Tuning a nanobody against a NifU family protein

The target is a NifU family protein from Actinomycetota, or possibly one domain of it. The site in question is a largely helical surface, with a hydrophobic patch surrounded by charged side chains.

The target sequence is: MLDEATIVLALDEVRSLVQADGGDMELVGLDADSVRLRLVLEGASCEECVMPRDFLEQIALDVLKRNVPGVAAVSIDDPREHPGYVPSEH

The binder, a nanobody of 118 residues, starts as: EVQLVESGGGLVQPGGSLTLSCAASGFIFSINVMAWYRQAPGKKRELVAGVSRRGRTYYMDSVKGRFTISRDNAKNSVYLQMNSLRAEDTAVYYCAASDWLRGGEPYWGQGTLVTVSS

Folding the sequences together gives this model.
Amino acid sequence: MLDEATIVLALDEVRSLVQADGGDMELVGLDADSVRLRLVLEGASCEECVMPRDFLEQIALDVLKRNVPGVAAVSIDDPREHPGYVPSEH
Amino acid sequence: EVQLVESGGGLVQPGGSLTLSCAASGFIFSINVMAWYRQAPGKKRELVAGVSRRGRTYYMDSVKGRFTISRDNAKNSVYLQMNSLRAEDTAVYYCAASDWLRGGEPYWGQGTLVTVSS
């Protein structure tokens, strides 16, 4: 069973990585062994400079597995992959 | 056509050093992340280190303080300086790079073997 408070604390390392570019990361939900996150880009001056979803998912999974027993998967909702997204540096 | 070409693998004694290099070509858009992964026999491929276009770095815990990733954006190249090598660092090392397309799914090199043995 995943504990939300422990997950939030473990995510500080991942959040700091995207916060350096003005973004953030939010916990959206927990399932039995999966953590659902959302990438927040409203504060970012260069949205396409923030690491891509695939790479961020791998980092988040590594960080969470080290700190929280039972985590097996992470998914990130990345607004840059939503229909209609237009990159700022096109 | 996108190509990633690794070099620098080889046989080294424990405690030794080795530098891996990778050059990317054929990308139409700016490369966002360049990274090194490794795969030891019988194990899953794992992310070793990565670096973003703006120089943000990530390292797996077991290599922190021993490995340094760096990149040269003008040459679309990434390097991995490996110091204080241990037997458990033995693996095929893969260069990876992604632009913004396809959710950031990486392109992969062919791999270069690093063997740490006395």

All structures and binding changes here are computed predictions, not measurements. Numbering runs sequentially along each chain and follows no antibody scheme. Each mutant is made from, and compared with, the best design so far, which I call the baseline.

Should I expect Ala35 to Val together with Trp100 to Lys to leave binding intact, or change it? The prediction is a change, and much for the worse. In the baseline, Trp100 in the binder's CDR3 loop rests against the target's Glu48, Arg80 and Tyr85, while Ala35 in CDR1 grazes the target's Phe55. The mutant cannot be placed reliably on the target. Losing the aromatic ring or crowding Phe55 could be responsible, but the effects cannot be separated.

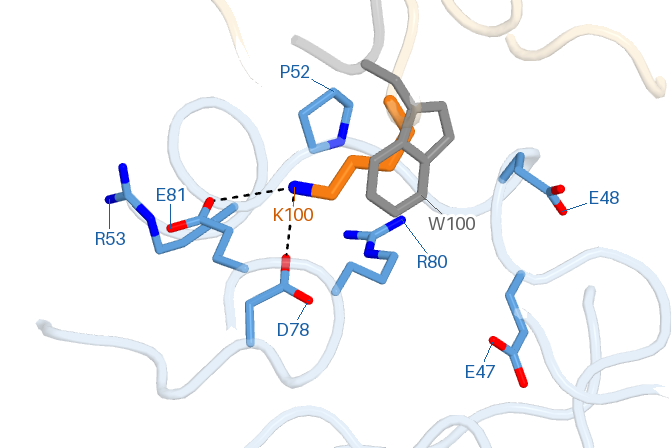
Trp100 to Lys, with the old side chain in gray, the new one in orange, and target residues including Glu48 and Arg80 in blue. Throughout, dashed lines are the polar contacts of just the one model drawn; a bond that most other predictions lack is treated as absent in the text.

If the Asn32 to Val mutant were made, would it lose grip on the target? Yes, its predicted grip loosens sharply. Asn32 in CDR1 hydrogen bonds to the target's backbone at Glu48 and Val50. Valine lies against the target's Cys49 and Pro52, but its side chain cannot form hydrogen bonds, which probably explains the loss.

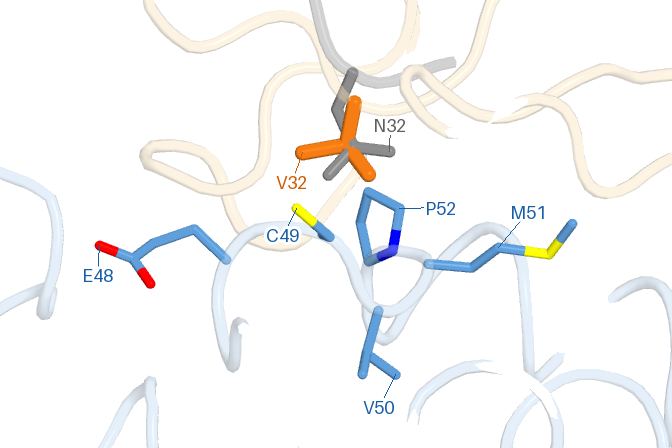
Asn32 to Val beside the target's stretch from Glu48 to Pro52.

Should Val33 to Ala be avoided? On its own, yes, as predicted binding drops. Val33 in CDR1 covers the target's Met51, Pro52 and Phe55, whereas the smaller alanine reaches only Pro52. The binder's Tyr37 also lets go of the target's Gln58. Thinner hydrophobic coverage is a plausible cause.

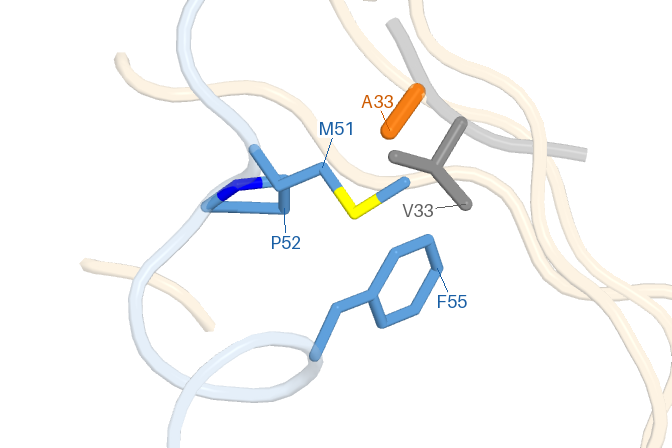
Val33 to Ala near the target's Met51, Pro52 and Phe55.

Should I expect Val33 to Ala combined with Gly103 to Lys to change binding? Yes, predicted binding improves, and both replacements enter the baseline. Gly103 in CDR3 only skims the target, but Lys103 leans on the target's Glu81 and makes a backbone hydrogen bond to the target's Arg53. Ala33 here meets the target's Pro52 and Phe55. Since alanine alone does harm, the gain points to the lysine, whose long, positively charged side chain may suit its acidic neighbor.

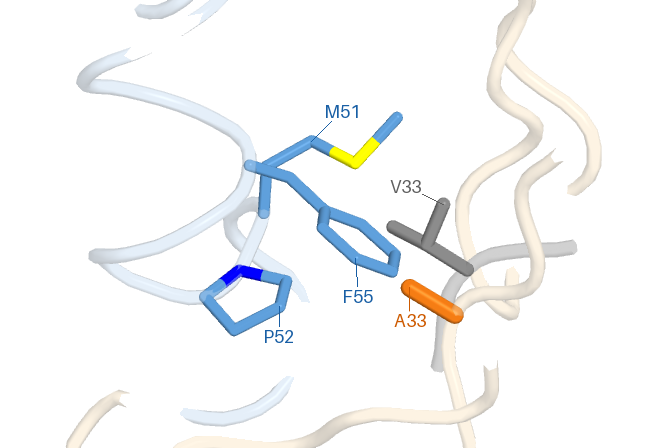
The Val33 to Ala half of the pair, with the target's Met51, Pro52 and Phe55.

Would a Tyr58 to Phe mutant lose grip? Yes, its modelled hold weakens. Both rings at this CDR2 position sit against the target's Leu17 and Ile59, but only tyrosine has the hydroxyl that hydrogen bonds to the target's Asp62. That small polar group appears to matter.

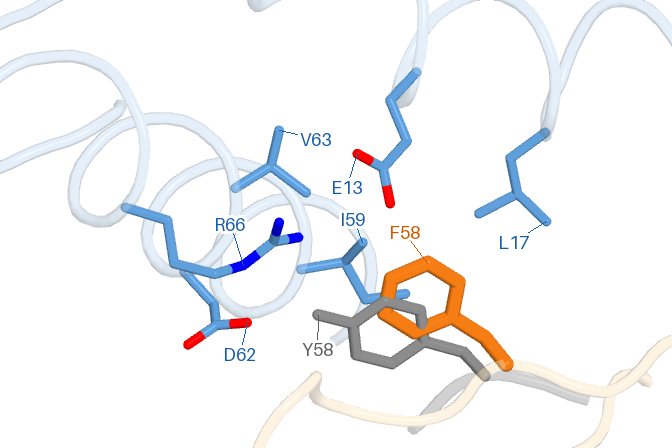
Tyr58 to Phe among target residues including Leu17, Ile59 and Asp62.

Should Ser98 to Glu be avoided? No, it boosts predicted binding and is carried forward. Ser98 in CDR3 touches the target's Pro52 and Phe55 and hydrogen bonds to its Asp54. Glutamate gives these up and brings a negative charge close to Asp54, which would normally be unfavorable. Elsewhere, the binder's Tyr37 regains its hydrogen bond to the target's Gln58 and the hydrophobic contacts reshuffle, but the contacts do not clearly explain the gain.

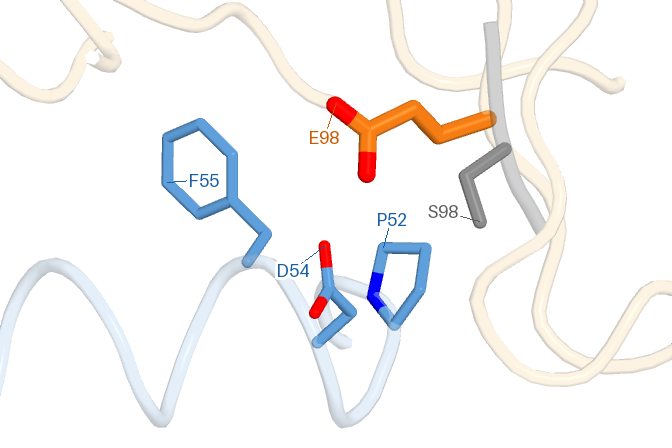
Ser98 to Glu next to the target's Pro52, Asp54 and Phe55.

Will Trp100 to Tyr leave binding intact, or change it? The computed change is for the better, and Tyr100 joins the baseline. Tyrosine keeps the contacts with the target's Glu48, Arg80 and Tyr85, gives up Pro87, and adds a hydrogen bond to Glu48. A ring with a polar tip seems well matched to this partly charged surface.

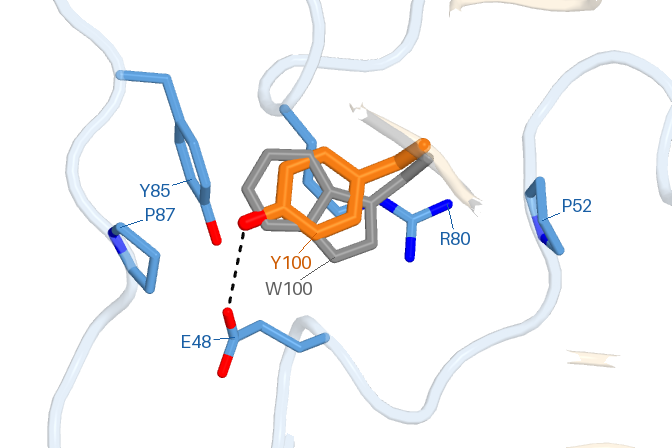
Trp100 to Tyr with the target's Glu48, Arg80, Tyr85 and Pro87.

If Arg56 to Phe and Gly104 to Glu were made together, would the binder lose grip? Yes, it is predicted to lose a great deal, and no dependable bound arrangement emerges. Arg56 in CDR2 forms a salt bridge with the target's Asp21 and a hydrogen bond to the backbone of its Ala20, and a phenyl ring can do neither. Gly104 in CDR3 lies near the target's Asp54, which might repel a glutamate. Either replacement could be at fault.

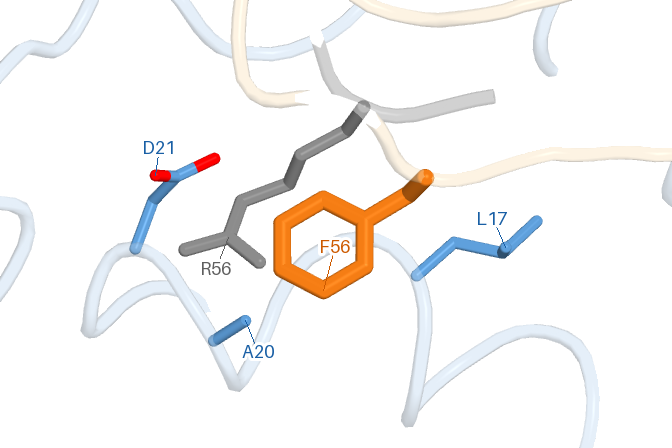
Arg56 to Phe by the target's Leu17, Ala20 and Asp21.

Should Ile31 to Thr with Arg53 to Ile be avoided? Not necessarily, since the pair is predicted to be about neutral, and the baseline stays as it is. Position 31 in CDR1 has no lasting contact in either form. The binder's Arg53, in CDR2, touches the target's Glu48 and Cys49, and isoleucine retains Cys49. The binder's Tyr100 also loses its hydrogen bond to Glu48, so that bond may not be the whole of tyrosine's advantage.

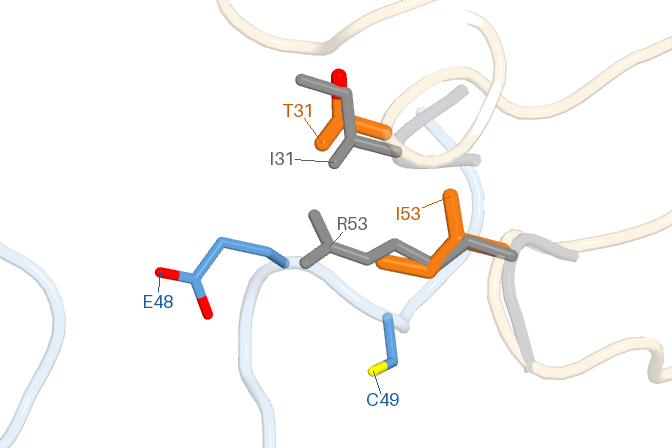
Arg53 to Ile and Ile31 to Thr, with the target's Glu48 and Cys49.

Should I expect Tyr58 to Arg to leave binding intact? No, predicted binding falls steeply. In the current baseline, Tyr58 nestles against the target's Leu17, Met51 and Phe55, and its hydrogen bond now goes to the Leu17 backbone. The mutant finds no convincing placement, perhaps because a flexible, charged side chain fits poorly among these hydrophobic neighbors.

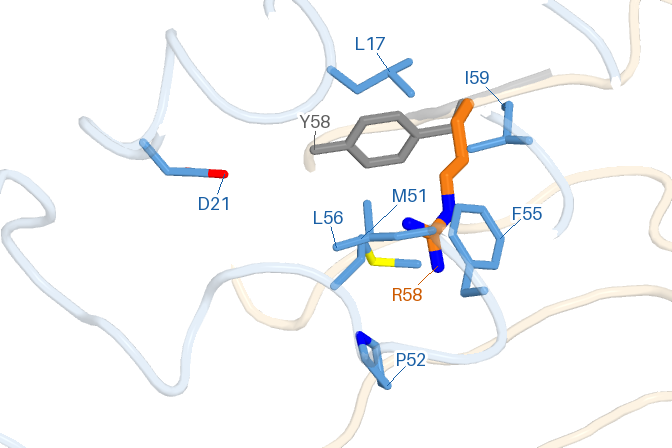
Tyr58 to Arg laid onto the baseline's pose, near the target's Leu17, Met51 and Phe55.

Would a mutant carrying Arg56 to Lys and Tyr100 to Ser lose grip? Yes, its grip is expected to loosen. Lys56 keeps the positive charge but trades the target's Asp21 and Ala20 for a hydrogen bond to the backbone of its Leu17. Ser100 touches the target's Pro52 and Arg80 but no longer reaches Glu48 or Tyr85. Both sets of losses could contribute.

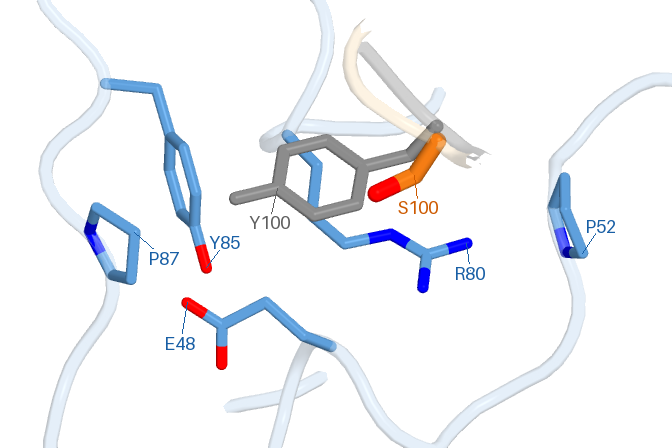
Tyr100 to Ser with the target's Glu48, Pro52, Arg80 and Tyr85.

Is Gly104 to Arg one to avoid? Yes, computed binding drops heavily. Glycine brushes the target's Arg53 and Asp54, while arginine finds no stable partner, and the binder's neighboring Lys103 loses its backbone hydrogen bond. The loop may need glycine's flexibility to hold its shape against the target.

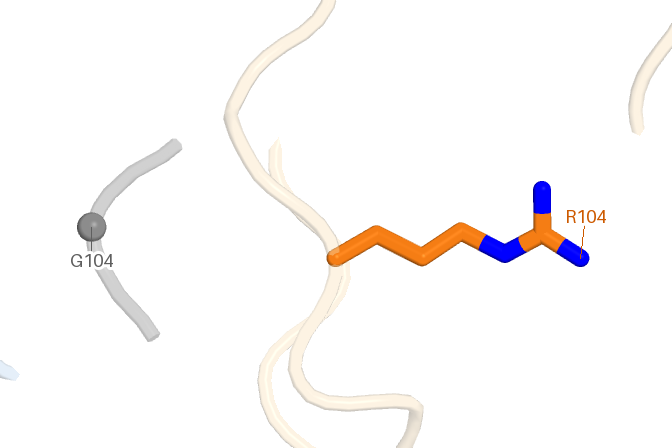
Gly104 to Arg, with the old binder laid onto the new pose and no target residue close enough to draw.

Will Tyr58 to Trp preserve binding, or change it? It changes predicted binding greatly for the worse. Tryptophan contacts the target's Met51, Phe55 and Ile59 but loses Leu17 and the hydrogen bond there. The binder's Ala33 and Leu47 also part from Met51 and Phe55, respectively, suggesting that the larger ring disturbs the packing around it.

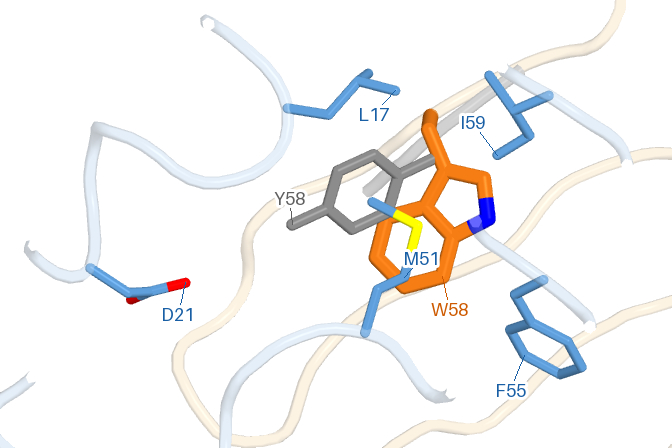
Tyr58 to Trp amid the target's Leu17, Met51, Phe55 and Ile59.

If Arg54 to Phe and Arg56 to Phe were combined, would the grip loosen? Yes, severely in the prediction, which yields no trustworthy complex. The binder's Arg54 hydrogen bonds to the target's Ser45 and rests on its Cys49, while Arg56 pairs with the target's Asp21. Stripping these polar links from CDR2 is a likely cause, though each replacement's share is unknown.

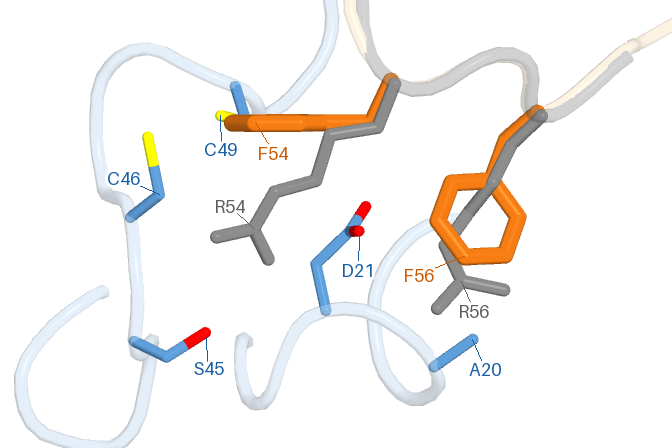
Arg54 to Phe and Arg56 to Phe laid onto the baseline's pose, near the target's Ala20, Asp21, Ser45 and Cys49.

Should Val51 to Ala be avoided? Yes, modelled binding is far weaker. Val51 in CDR2 makes only glancing contact with the target's Met51, and alanine makes none that lasts. So small a difference does not explain the result, although valine may support the loop from within.

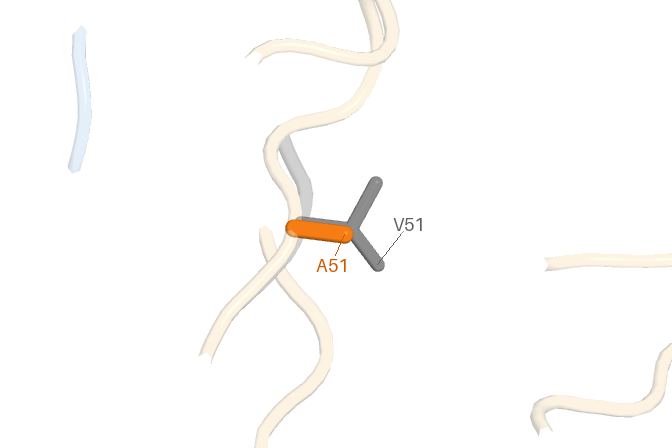
Val51 to Ala, with no target residue near enough to draw.

Should I expect Pro106 to Ser to leave binding intact? No, predicted binding declines. Pro106 in CDR3 has no regular contact with the target, and serine only just reaches the target's Asp54. The binder's Lys103 again loses its backbone hydrogen bond, so proline's rigidity may help position the loop.

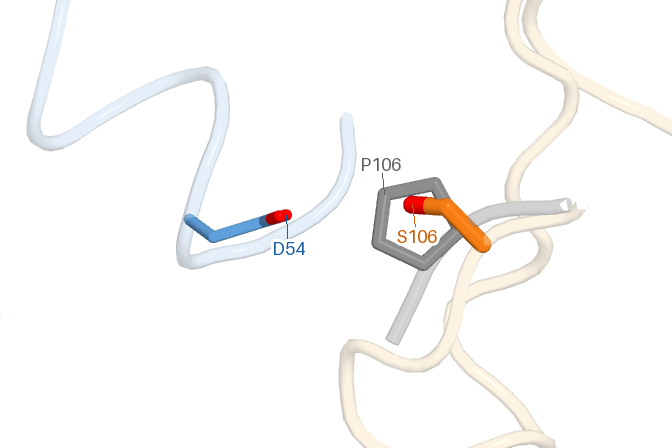
Pro106 to Ser near the target's Asp54.

Would Ala33 to Trp with Lys103 to His cost the binder its grip? Yes, the predicted grip is much looser. Trp33 covers the target's Met51, Pro52 and Phe55 and hydrogen bonds to its Cys49 backbone, but the whole binder shifts, and its Tyr37 leaves the target's Gln58. His103 loses the bond to the target's Arg53 and scarcely reaches its Glu81. Added bulk, the missing lysine or both may be to blame.

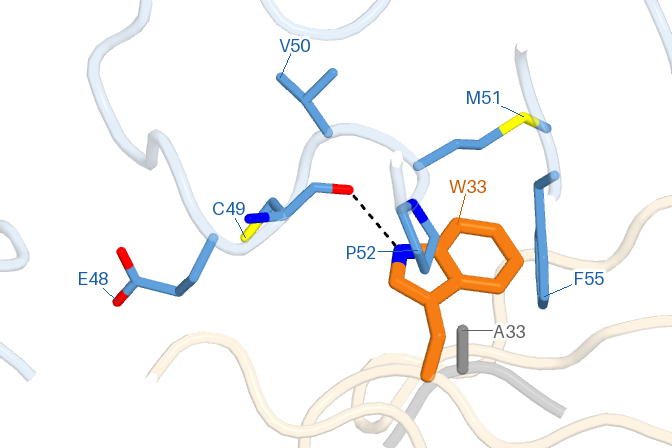
Ala33 to Trp against target residues including Cys49, Met51, Pro52 and Phe55.

The best design overall carries Val33 to Ala, Ser98 to Glu, Trp100 to Tyr and Gly103 to Lys. It is predicted to bind far better than the starting nanobody, with a confidently modelled interface.

Its sequence is: EVQLVESGGGLVQPGGSLTLSCAASGFIFSINAMAWYRQAPGKKRELVAGVSRRGRTYYMDSVKGRFTISRDNAKNSVYLQMNSLRAEDTAVYYCAAEDYLRKGEPYWGQGTLVTVSS

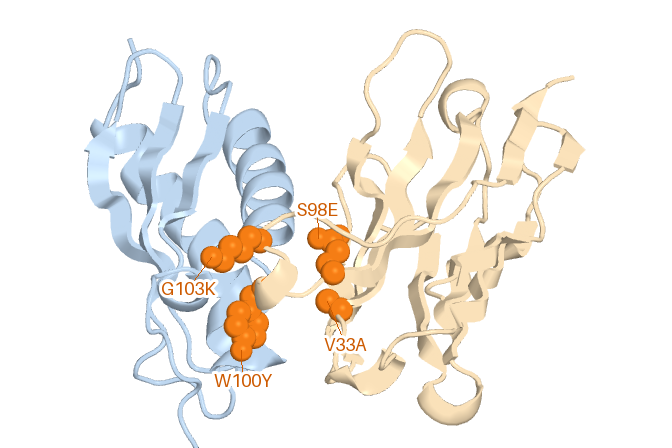
The final complex, with the target in pale blue, the binder in pale orange and the side chains that differ from the start as orange spheres.

The predictions favor a binder that covers the target's Met51, Pro52 and Phe55 without crowding them, here using Ala33, Ala35, Leu47 and Tyr58. Position 58 prefers tyrosine to phenylalanine, tryptophan or arginine, apparently for its mix of ring and hydroxyl. Alanine at 33 succeeds only alongside Lys103 and is not shown to help in itself.

Around that patch, the favored contacts are more polar. The binder's Arg54 and Arg56 meet the target's Ser45 and Asp21, although neither arginine is tested alone, and its framework residues Tyr37 and Asp61 meet the target's Gln58 and Arg66. CDR3 does best with tyrosine at 100, lysine at 103 and, for unclear reasons, glutamate at 98.

The predictions argue against swapping the binder's Asn32, or its arginines at 54 and 56, for hydrophobic residues. They also favor keeping its Val51, Gly104 and Pro106, which hardly touch the target but may hold the contacting loops in place.